# Side-chain preferences of a minibinder against a Bacillales acetyltransferase

Target acetyltransferase: GLPLVRFEVVIHPSAVISGSARIQNGTVVMASSVIQADADVGIHTIVNTGAIVEHDNRIGNYVHLSPGTVLTGGVTVMEGAHLGAGTAVIPGKTIGRWSVTGAGSAVIHDIPDDCTAVGVPARKIK

Starting minibinder, 66 residues: MRYLYLPDNGLVFQLNDKGEVQDGRVKIKAEPDPDRPGYYDVRHTTFSPDGKERSVDINLRLKERQ

Backbone model:
Amino acid sequence: GLPLVRFEVVIHPSAVISGSARIQNGTVVMASSVIQADADVGIHTIVNTGAIVEHDNRIGNYVHLSPGTVLTGGVTVMEGAHLGAGTAVIPGKTIGRWSVTGAGSAVIHDIPDDCTAVGVPARKIK
Amino acid sequence: MRYLYLPDNGLVFQLNDKGEVQDGRVKIKAEPDPDRPGYYDVRHTTFSPDGKERSVDINLRLKERQ
Repeated sequence: GLPLVRFEVVIHPSAVISGSARIQNGTVVMASSVIQADADVGIHTIVNTGAIVEHDNRIGNYVHLSPGTVLTGGVTVMEGAHLGAGTAVIPGKTIGRWSVTGAGSAVIHDIPDDCTAVGVPARKIK
Repeated sequence: MRYLYLPDNGLVFQLNDKGEVQDGRVKIKAEPDPDRPGYYDVRHTTFSPDGKERSVDINLRLKERQ
């Protein structure tokens, strides 16, 4: 009979993943992405092409890190957040639940839950 | 029931006859890419607590096992 486990972590062979990173089931890690030491990544998250998840990042469930997103050390991305392609986040910042960043955004302040922030520097627009 | 996996990896998706599965706040639909044998167009849809949907399309090389 089939095993009870239904979802495994999907990791592209070119991704670079630290041995101390923890990635939960259902998450997809695309080509050329990097997940560094002691990062935690939740369930059903997409770490898309070339995204960088630096050390000690806390990435929630159902998150989308679009291609080329760069999260520096100690960043938190809460459940459901969607970071647009090329978003850069400075150390220690938090992206709130179900929030969206625009492509190319530079996040230098925490982003609240349930909002959209765009630009350089990223600013809430709704 | 259809089963998709990465070459040399374990089971990735356990899909129903419509090519879909839902788990928690995500629905996954995977269909063969008609132009690229061995590749699947995968739509990953998340549902926020207030019911908004957000989809991401990715293209993955997968094998199907009956």

The site is formed by target loops. Target Phe7 and Val10 lie near the N-terminus, Val28, Met30 and Ile46 offer a nonpolar patch, and His44, Tyr62, His64, His82 and Trp98 present rings that can both pack and form hydrogen bonds. The binder meets them mainly with its strands. All structures and outcomes here are predictions from a model, and none has been checked by experiment.

Each variant carries mutations in the binder and is compared with the baseline, the best design up to that point.

## The target's ring side chains and nonpolar patch

Val12Asp/His44Leu/Ser48Ile/Arg54Phe is far less likely to bind than the starting design, by the model. In the baseline, binder His44 hydrogen-bonds to the backbone of target His44, while binder Val12, Ser48 and Arg54 rest on target Val10, Trp98 and His82, respectively. Leucine cannot form a side-chain hydrogen bond, and aspartate brings charge to a nonpolar contact. The variant cannot be placed reliably, so the cause remains open.

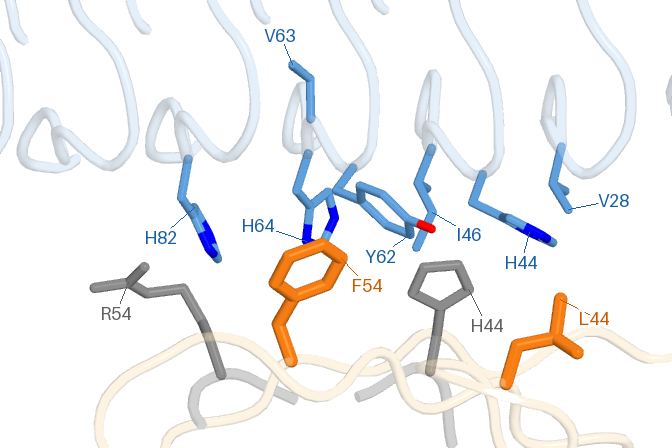
Arg54Phe and His44Leu near target His44, Ile46 and His82, with old side chains in gray, new ones in orange and target residues in blue. Only one of the repeated predictions is pictured each time, with dashes for its possible hydrogen bonds; the discussion ignores those that don't recur across predictions.

Val21Ala/Thr46Ile lowers the modelled likelihood of binding. On strand 3, the shorter Ala21 only grazes target Phe7, while Ile46 on binder strand 5 keeps threonine's contacts with target Tyr62 and Trp98. Elsewhere, binder Val12 loses its packing against target Val10, and binder His44 loses its hydrogen bond. Neither mutation can be singled out.

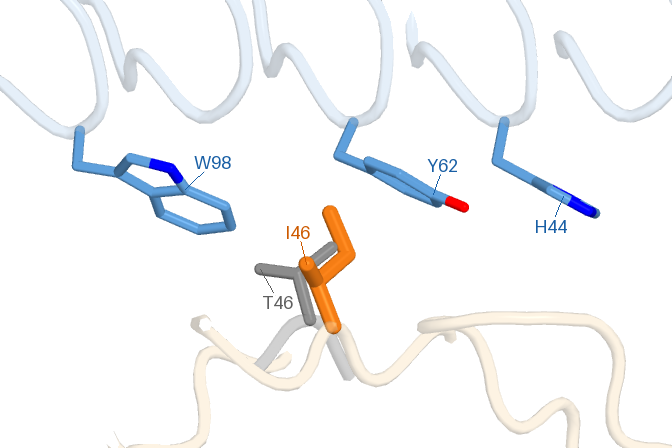
Thr46Ile beside target His44, Tyr62 and Trp98.

Phe13Tyr/Ile28Leu/Ile58Leu is more likely to bind, by the model, and becomes the baseline. Leu28 on strand 4 settles against target Phe7, which isoleucine only brushed, and Leu58 on strand 6 reaches target Ile46 as well as Val28 and Met30. Leucine branches farther from the backbone, which may suit these surfaces. The gain comes even though binder Tyr13 leaves target Phe7 and the hydrogen bond from binder His44 disappears.

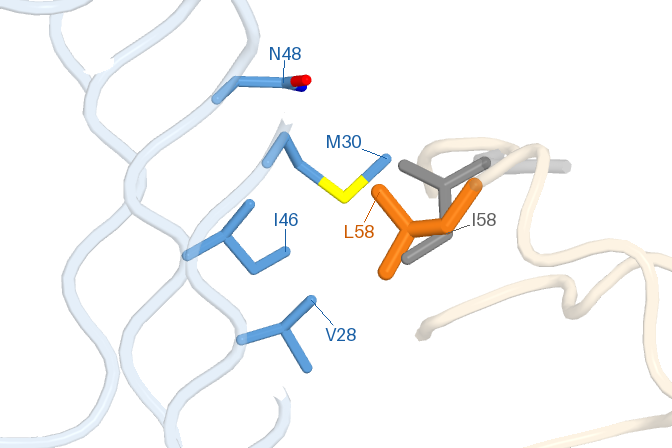
Ile58Leu with target Val28, Met30, Ile46 and Asn48.

With Asp23Phe/Arg25Ala/Phe47Val/Arg65Lys, predicted binding becomes much less likely, and no dependable complex emerges. Binder Asp23 on strand 3 had hydrogen-bonded to target His44, and the loop residue Arg25 had lain against target Tyr62 and Trp98. Phenylalanine cannot make that bond, and alanine lacks arginine's reach. These losses plausibly matter more than the changes at binder positions 47 and 65, which had little contact.

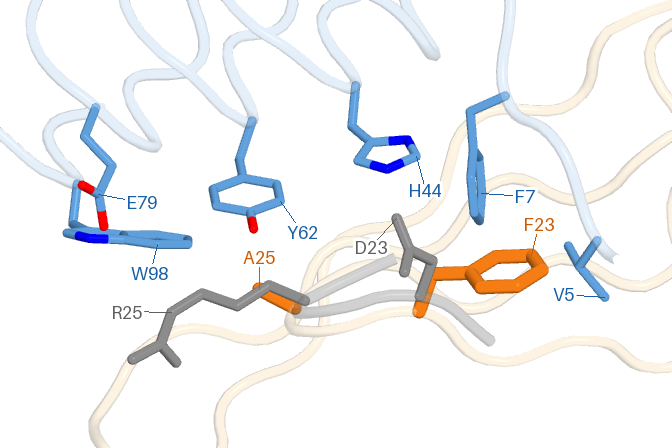
Asp23Phe and Arg25Ala near target Phe7, His44, Tyr62 and Trp98.

The model rates Tyr3Phe/Asp23Thr/Arg25Lys/Val56Met far less likely to bind and leaves its placement uncertain. Binder Tyr3 had no stable contact, but the other mutations remove the carboxylate beside target His44, the flat guanidinium group of the arginine on target Tyr62 and Trp98, and the compact valine against target His64. Keeping a positive charge at binder position 25 is not enough in this combination.

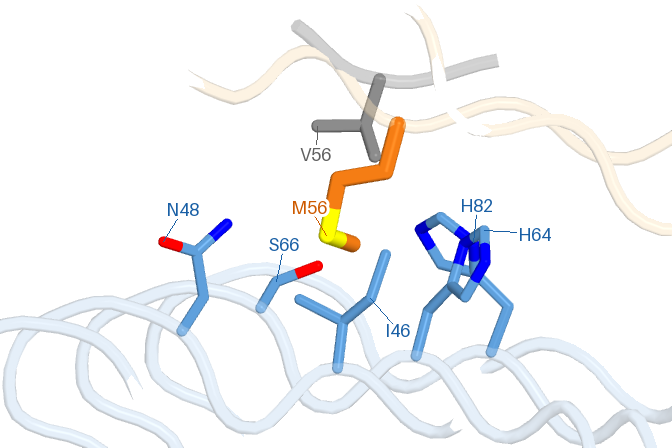
Val56Met among target Ile46, Asn48, His64 and His82.

## The target's N-terminal segment and histidines

Val12Ala/Phe47Ile is less likely to bind in the model. Binder position 12, on strand 2, trades a faint contact with target Val5 for faint ones with Arg6, Phe7 and Glu8, and position 47 still only skims target Trp98. Binder Tyr13 gains target Phe7, while binder Arg54 loses a hydrogen bond to the backbone of target Gly80. The mutated residues' own contacts explain little.

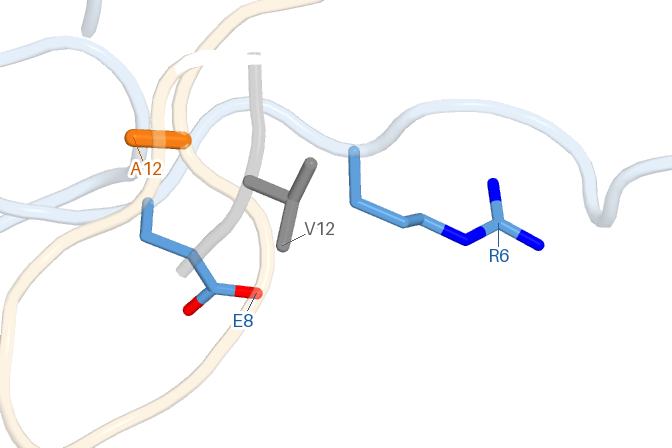
Val12Ala near target Arg6 and Glu8, with the old binder laid onto the new pose.

Leu11Met/Leu28Val/Val56Thr/Leu60Ile sharply reduces the predicted chance of binding. Binder Val28 scarcely reaches target Phe7, Ile60 gives up leucine's hold on target Met30, and Arg25 comes off target Trp98. Binder Met11 preserves the contacts with target Glu8 and Val10. New hydrogen bonds join binder Thr56 to target His64 and binder Arg54 to the backbone of target Trp98, but they apparently do not repay the lost packing.

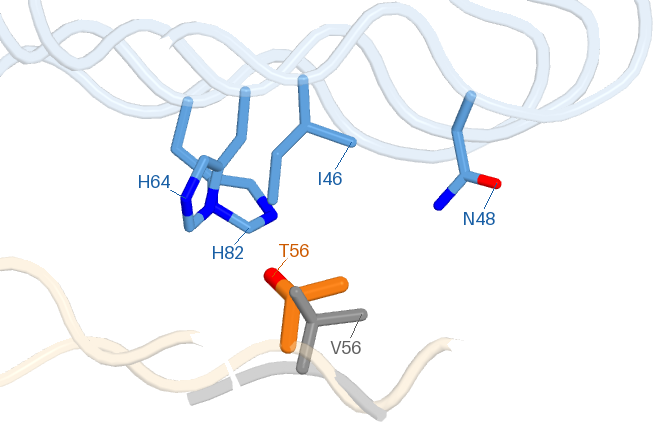
Val56Thr with target Ile46, Asn48, His64 and His82.

For Leu6Ile/Gln14Phe/Leu28Lys/Arg54Trp, binding is computed to be far less likely, with no trustworthy arrangement of the chains. Lysine puts a charge where binder Leu28 met target Phe7. Tryptophan replaces an arginine on strand 6 that hydrogen-bonded to target His82 and the Gly80 backbone. Either could be costly, as could reshaping binder Leu6 against target Val10.

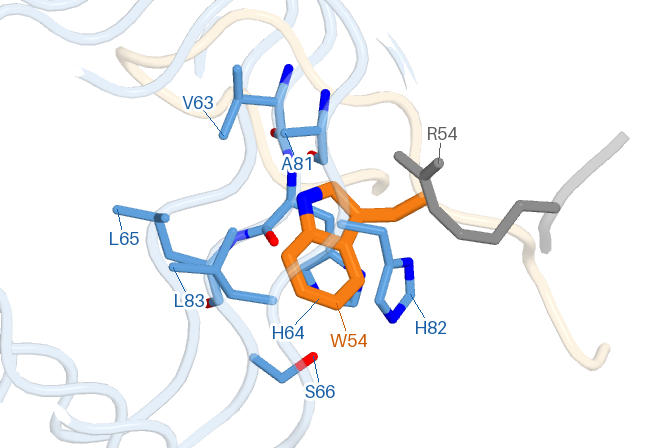
Arg54Trp near target His64, Ala81 and His82, with the variant laid onto the earlier design's pose.

Leu11Arg/His44Met/Ser48Asp is much less likely to bind, according to the model, which cannot settle its position. The original residues touched target Glu8 and Val10, Ile46, and Trp98, respectively. Arginine might in principle pair with target Glu8, but it also brings charge toward target Val10, and aspartate may be a poor partner for the tryptophan ring.

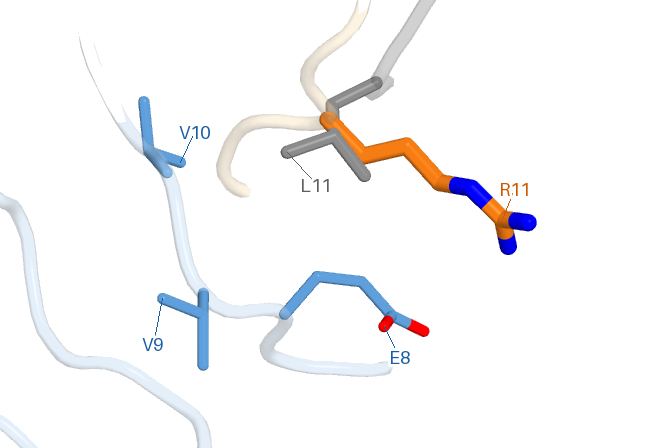
Leu11Arg beside target Glu8, Val9 and Val10.

Val12Arg/Phe47Met/Pro49Tyr makes modelled binding far less likely and yields no reliable complex. Of the replaced residues, only the loop residue Pro49 had a firm contact, against target Trp98. Proline sits well on aromatic rings and stiffens loops, so its loss is one possible cause. The new charge at binder position 12 is another.

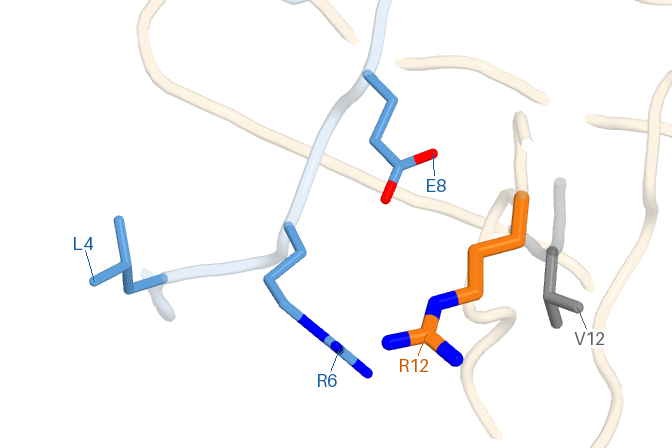
Val12Arg near target Leu4, Arg6 and Glu8.

## Around target Phe7, His44 and Tyr62

Gln14His/Asp23Asn is far less likely to bind, by the model. Binder His14 gains packing with target Pro3 and Leu4 and a hydrogen bond to the Leu4 backbone. Binder Asn23 keeps target Phe7 and the hydrogen bond to target His44, although its packing on that histidine lapses. These contacts do not account for so large a drop; the missing negative charge may contribute.

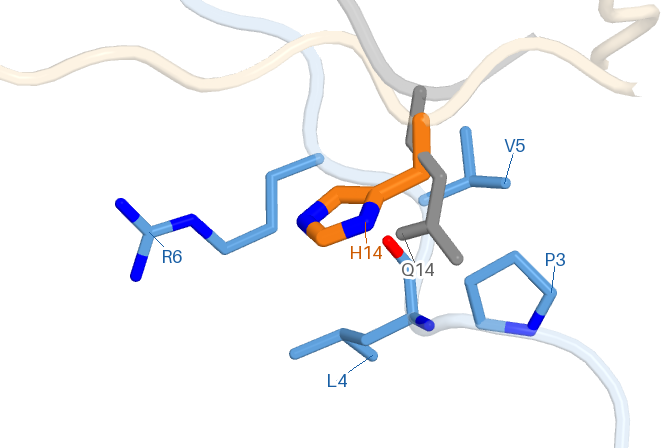
Gln14His alongside target Pro3, Leu4, Val5 and Arg6.

With Tyr13Leu/Val26Gln, the computed likelihood of binding falls steeply, and the binder has no well-defined placement. Val26 on strand 4 had nestled against target His44 and Tyr62, whereas binder Tyr13 made only glancing contacts. A flexible polar amide may fit those rings less well than valine does.

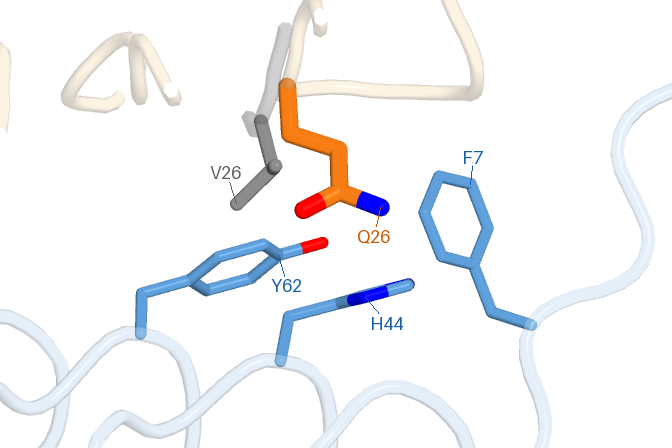
Val26Gln with target Phe7, His44 and Tyr62.

Val12Ala/Gln14Glu/Val21Ala/Phe47Leu raises the predicted likelihood of binding, and all four mutations are carried forward. Binder Ala12 now sits against target Val10, and binder Asn9 reaches target Pro13. Binder Glu14 lightly touches target Val5 and Arg6, where its charge may complement the arginine. Binder Ala21 loses target Phe7, and Leu47 remains marginal at target Trp98. Both alanine mutations appeared in earlier rejected variants, so a combination's result is no verdict on each member.

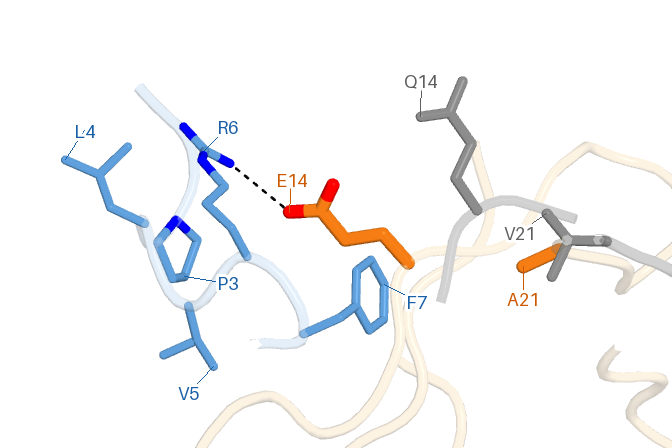
Gln14Glu and Val21Ala near target Val5, Arg6 and Phe7.

Ala12Gly/Val26Leu is less likely to bind than this new baseline, by the model. Gly12 exchanges packing on target Val10 for a backbone-to-backbone hydrogen bond with target Glu8, and Leu26 adds target Phe7 to valine's contacts. Binder Leu6 and Leu11 gain contacts too, but Asn9 leaves target Pro13 and Thr46 leaves target Trp98. Those losses, or glycine's flexibility, may outweigh the additions.

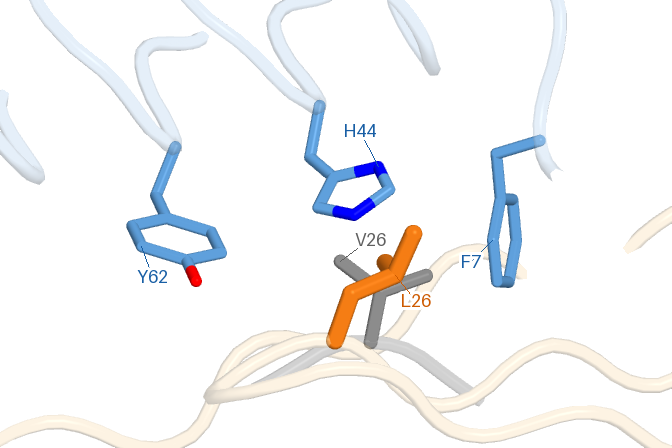
Val26Leu among target Phe7, His44 and Tyr62.

## Across the site, from target Trp98 to Val10 and Pro13

Leu11Val/Leu47Thr/Ser48Tyr/Leu60Ile comes out much less likely to bind in the model. Locally, little is lost: Val11 gains target Val10, Thr47 and Tyr48 stay by target Trp98, and Ile60 retains target Met30. Elsewhere, binder Ala12 and Thr46 lose target Val10 and Trp98, respectively, and binder Arg25 loses its backbone hydrogen bond to target Tyr62. The new shapes may shift how the whole binder sits.

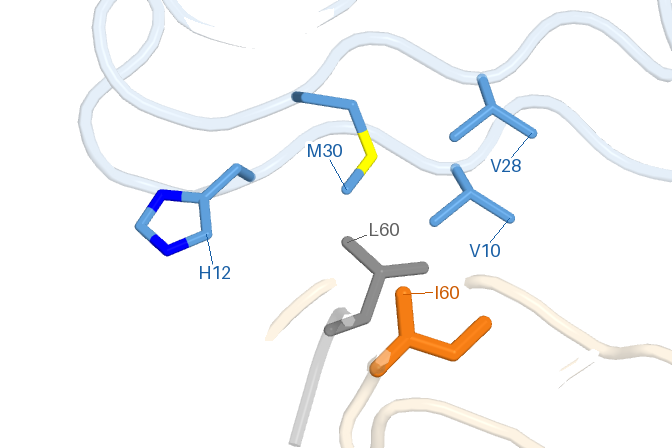
Leu60Ile near target Val10, His12, Val28 and Met30.

Tyr13Phe/Lys18Asn/Asp23Glu/Arg65Glu greatly lowers the modelled chance of binding. Glu23 lies against target Phe7 and His44 but lacks aspartate's hydrogen bond, suggesting that side-chain length matters even with the charge preserved. Phe13 moves from target Val10 to Phe7, binder Leu6 picks up target Val10, and binder Asn9 loses target Pro13. Binder positions 18 and 65 have no stable contact before or after, though their changes make the binder more negative.

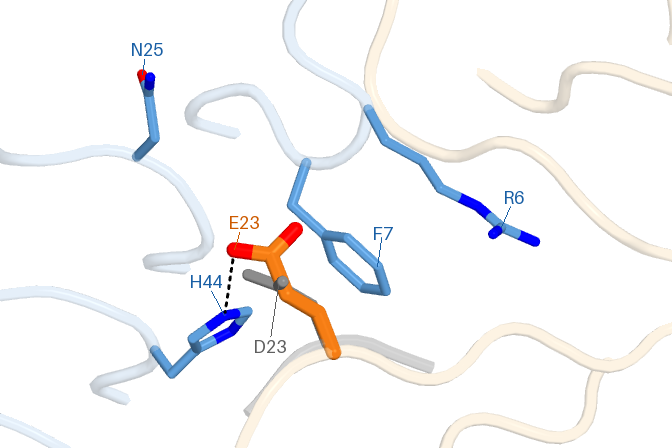
Asp23Glu with target Arg6, Phe7, Asn25 and His44.

Asn59Pro/Arg61Pro is more likely to bind, by the model, and is adopted as the baseline. Both positions lie on strand 6. Pro59 presses against target Met30, which asparagine only skimmed, and Pro61 meets target His12 and Pro13, where arginine had no lasting contact. Binder Leu6 and Leu60 gain target Val10 and Leu11 gains target Glu8, while Asn9 releases target Pro13. Proline often disrupts strands, but here its rigid ring may supply nonpolar surface in a suitable shape.

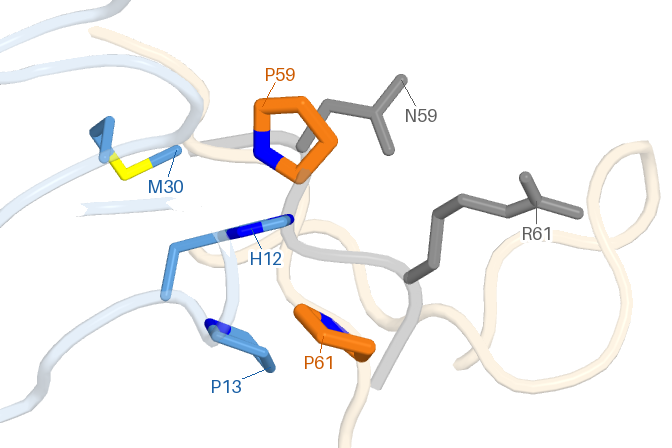
Arg61Pro and Asn59Pro beside target His12, Pro13 and Met30.

Leu6His/Ala12Leu/Gln22Phe leaves the design far less likely to bind, as predicted. His6 hardly reaches target Val10, Leu12 contacts target Leu4 instead of Val10, and Phe22 stays peripheral. Binder Tyr13 and Leu60 also lose target Val10, and Ala21 loses a contact with target Phe7 that the baseline had recovered. The breakup of the cluster around target Val10 is a plausible cause.

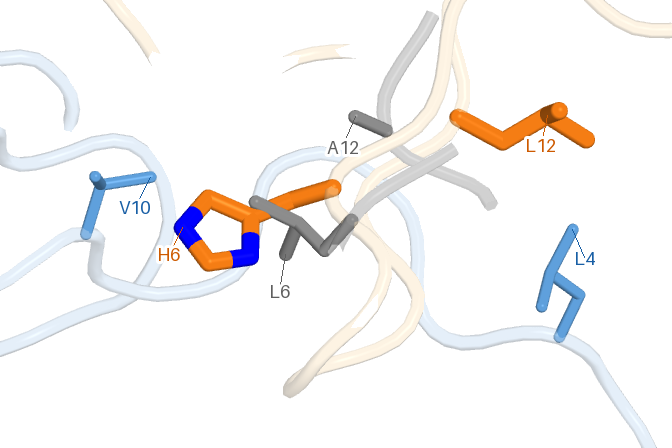
Ala12Leu and Leu6His near target Leu4 and Val10, with the old binder laid onto the new pose.

## The interface as a whole

The best design combines Phe13Tyr/Ile28Leu/Ile58Leu, Val12Ala/Gln14Glu/Val21Ala/Phe47Leu and Asn59Pro/Arg61Pro. By the model, it is far more likely to bind than the starting design, and its interface is predicted with confidence.

Final sequence: MRYLYLPDNGLAYELNDKGEAQDGRVKLKAEPDPDRPGYYDVRHTTLSPDGKERSVDLPLPLKERQ

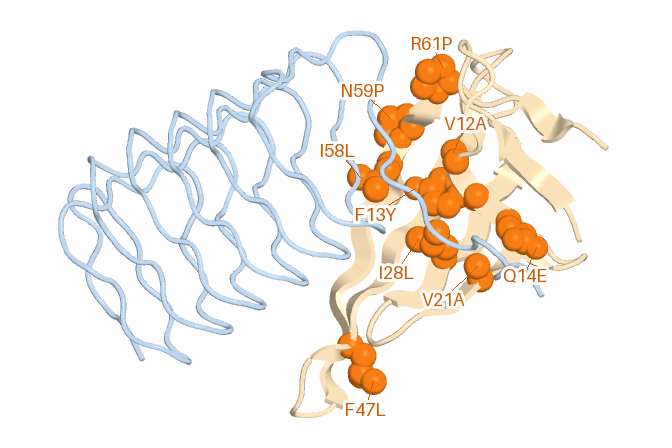
The whole final complex, with the target in pale blue, the binder in pale orange and side chains that differ from the start as orange spheres.

The predictions favor closely fitted, mostly nonpolar cover for the target's hydrophobic residues, although no mutation was examined alone. Binder Leu6, Ala12, Tyr13 and Leu60 surround target Val10, and binder Leu28 covers target Phe7. Binder Leu58, Pro59 and Leu60 share the patch of target Val28, Met30 and Ile46, and Pro61 extends the interface to target His12 and Pro13. The favored designs carry leucine in preference to β-branched residues at binder positions 28, 58 and 60.

Against the target's rings, the predictions favor keeping the starting residues. These include the short, acidic Asp23 for hydrogen bonding to target His44, compact valines at 26 and 56, and the long Arg54 at target His82. Binder Arg25 and Thr46 span target Tyr62 and Trp98, with the small Ser48 and Pro49 also on the tryptophan.

The predictions disfavor every tested combination that replaces binder Asp23, Arg25, Ser48 or Arg54, or that puts a charge at binder position 11, 12 or 28. An extra hydrogen bond or peripheral contact is not expected to help if it costs packing on target Phe7, Val10, Met30 or Trp98.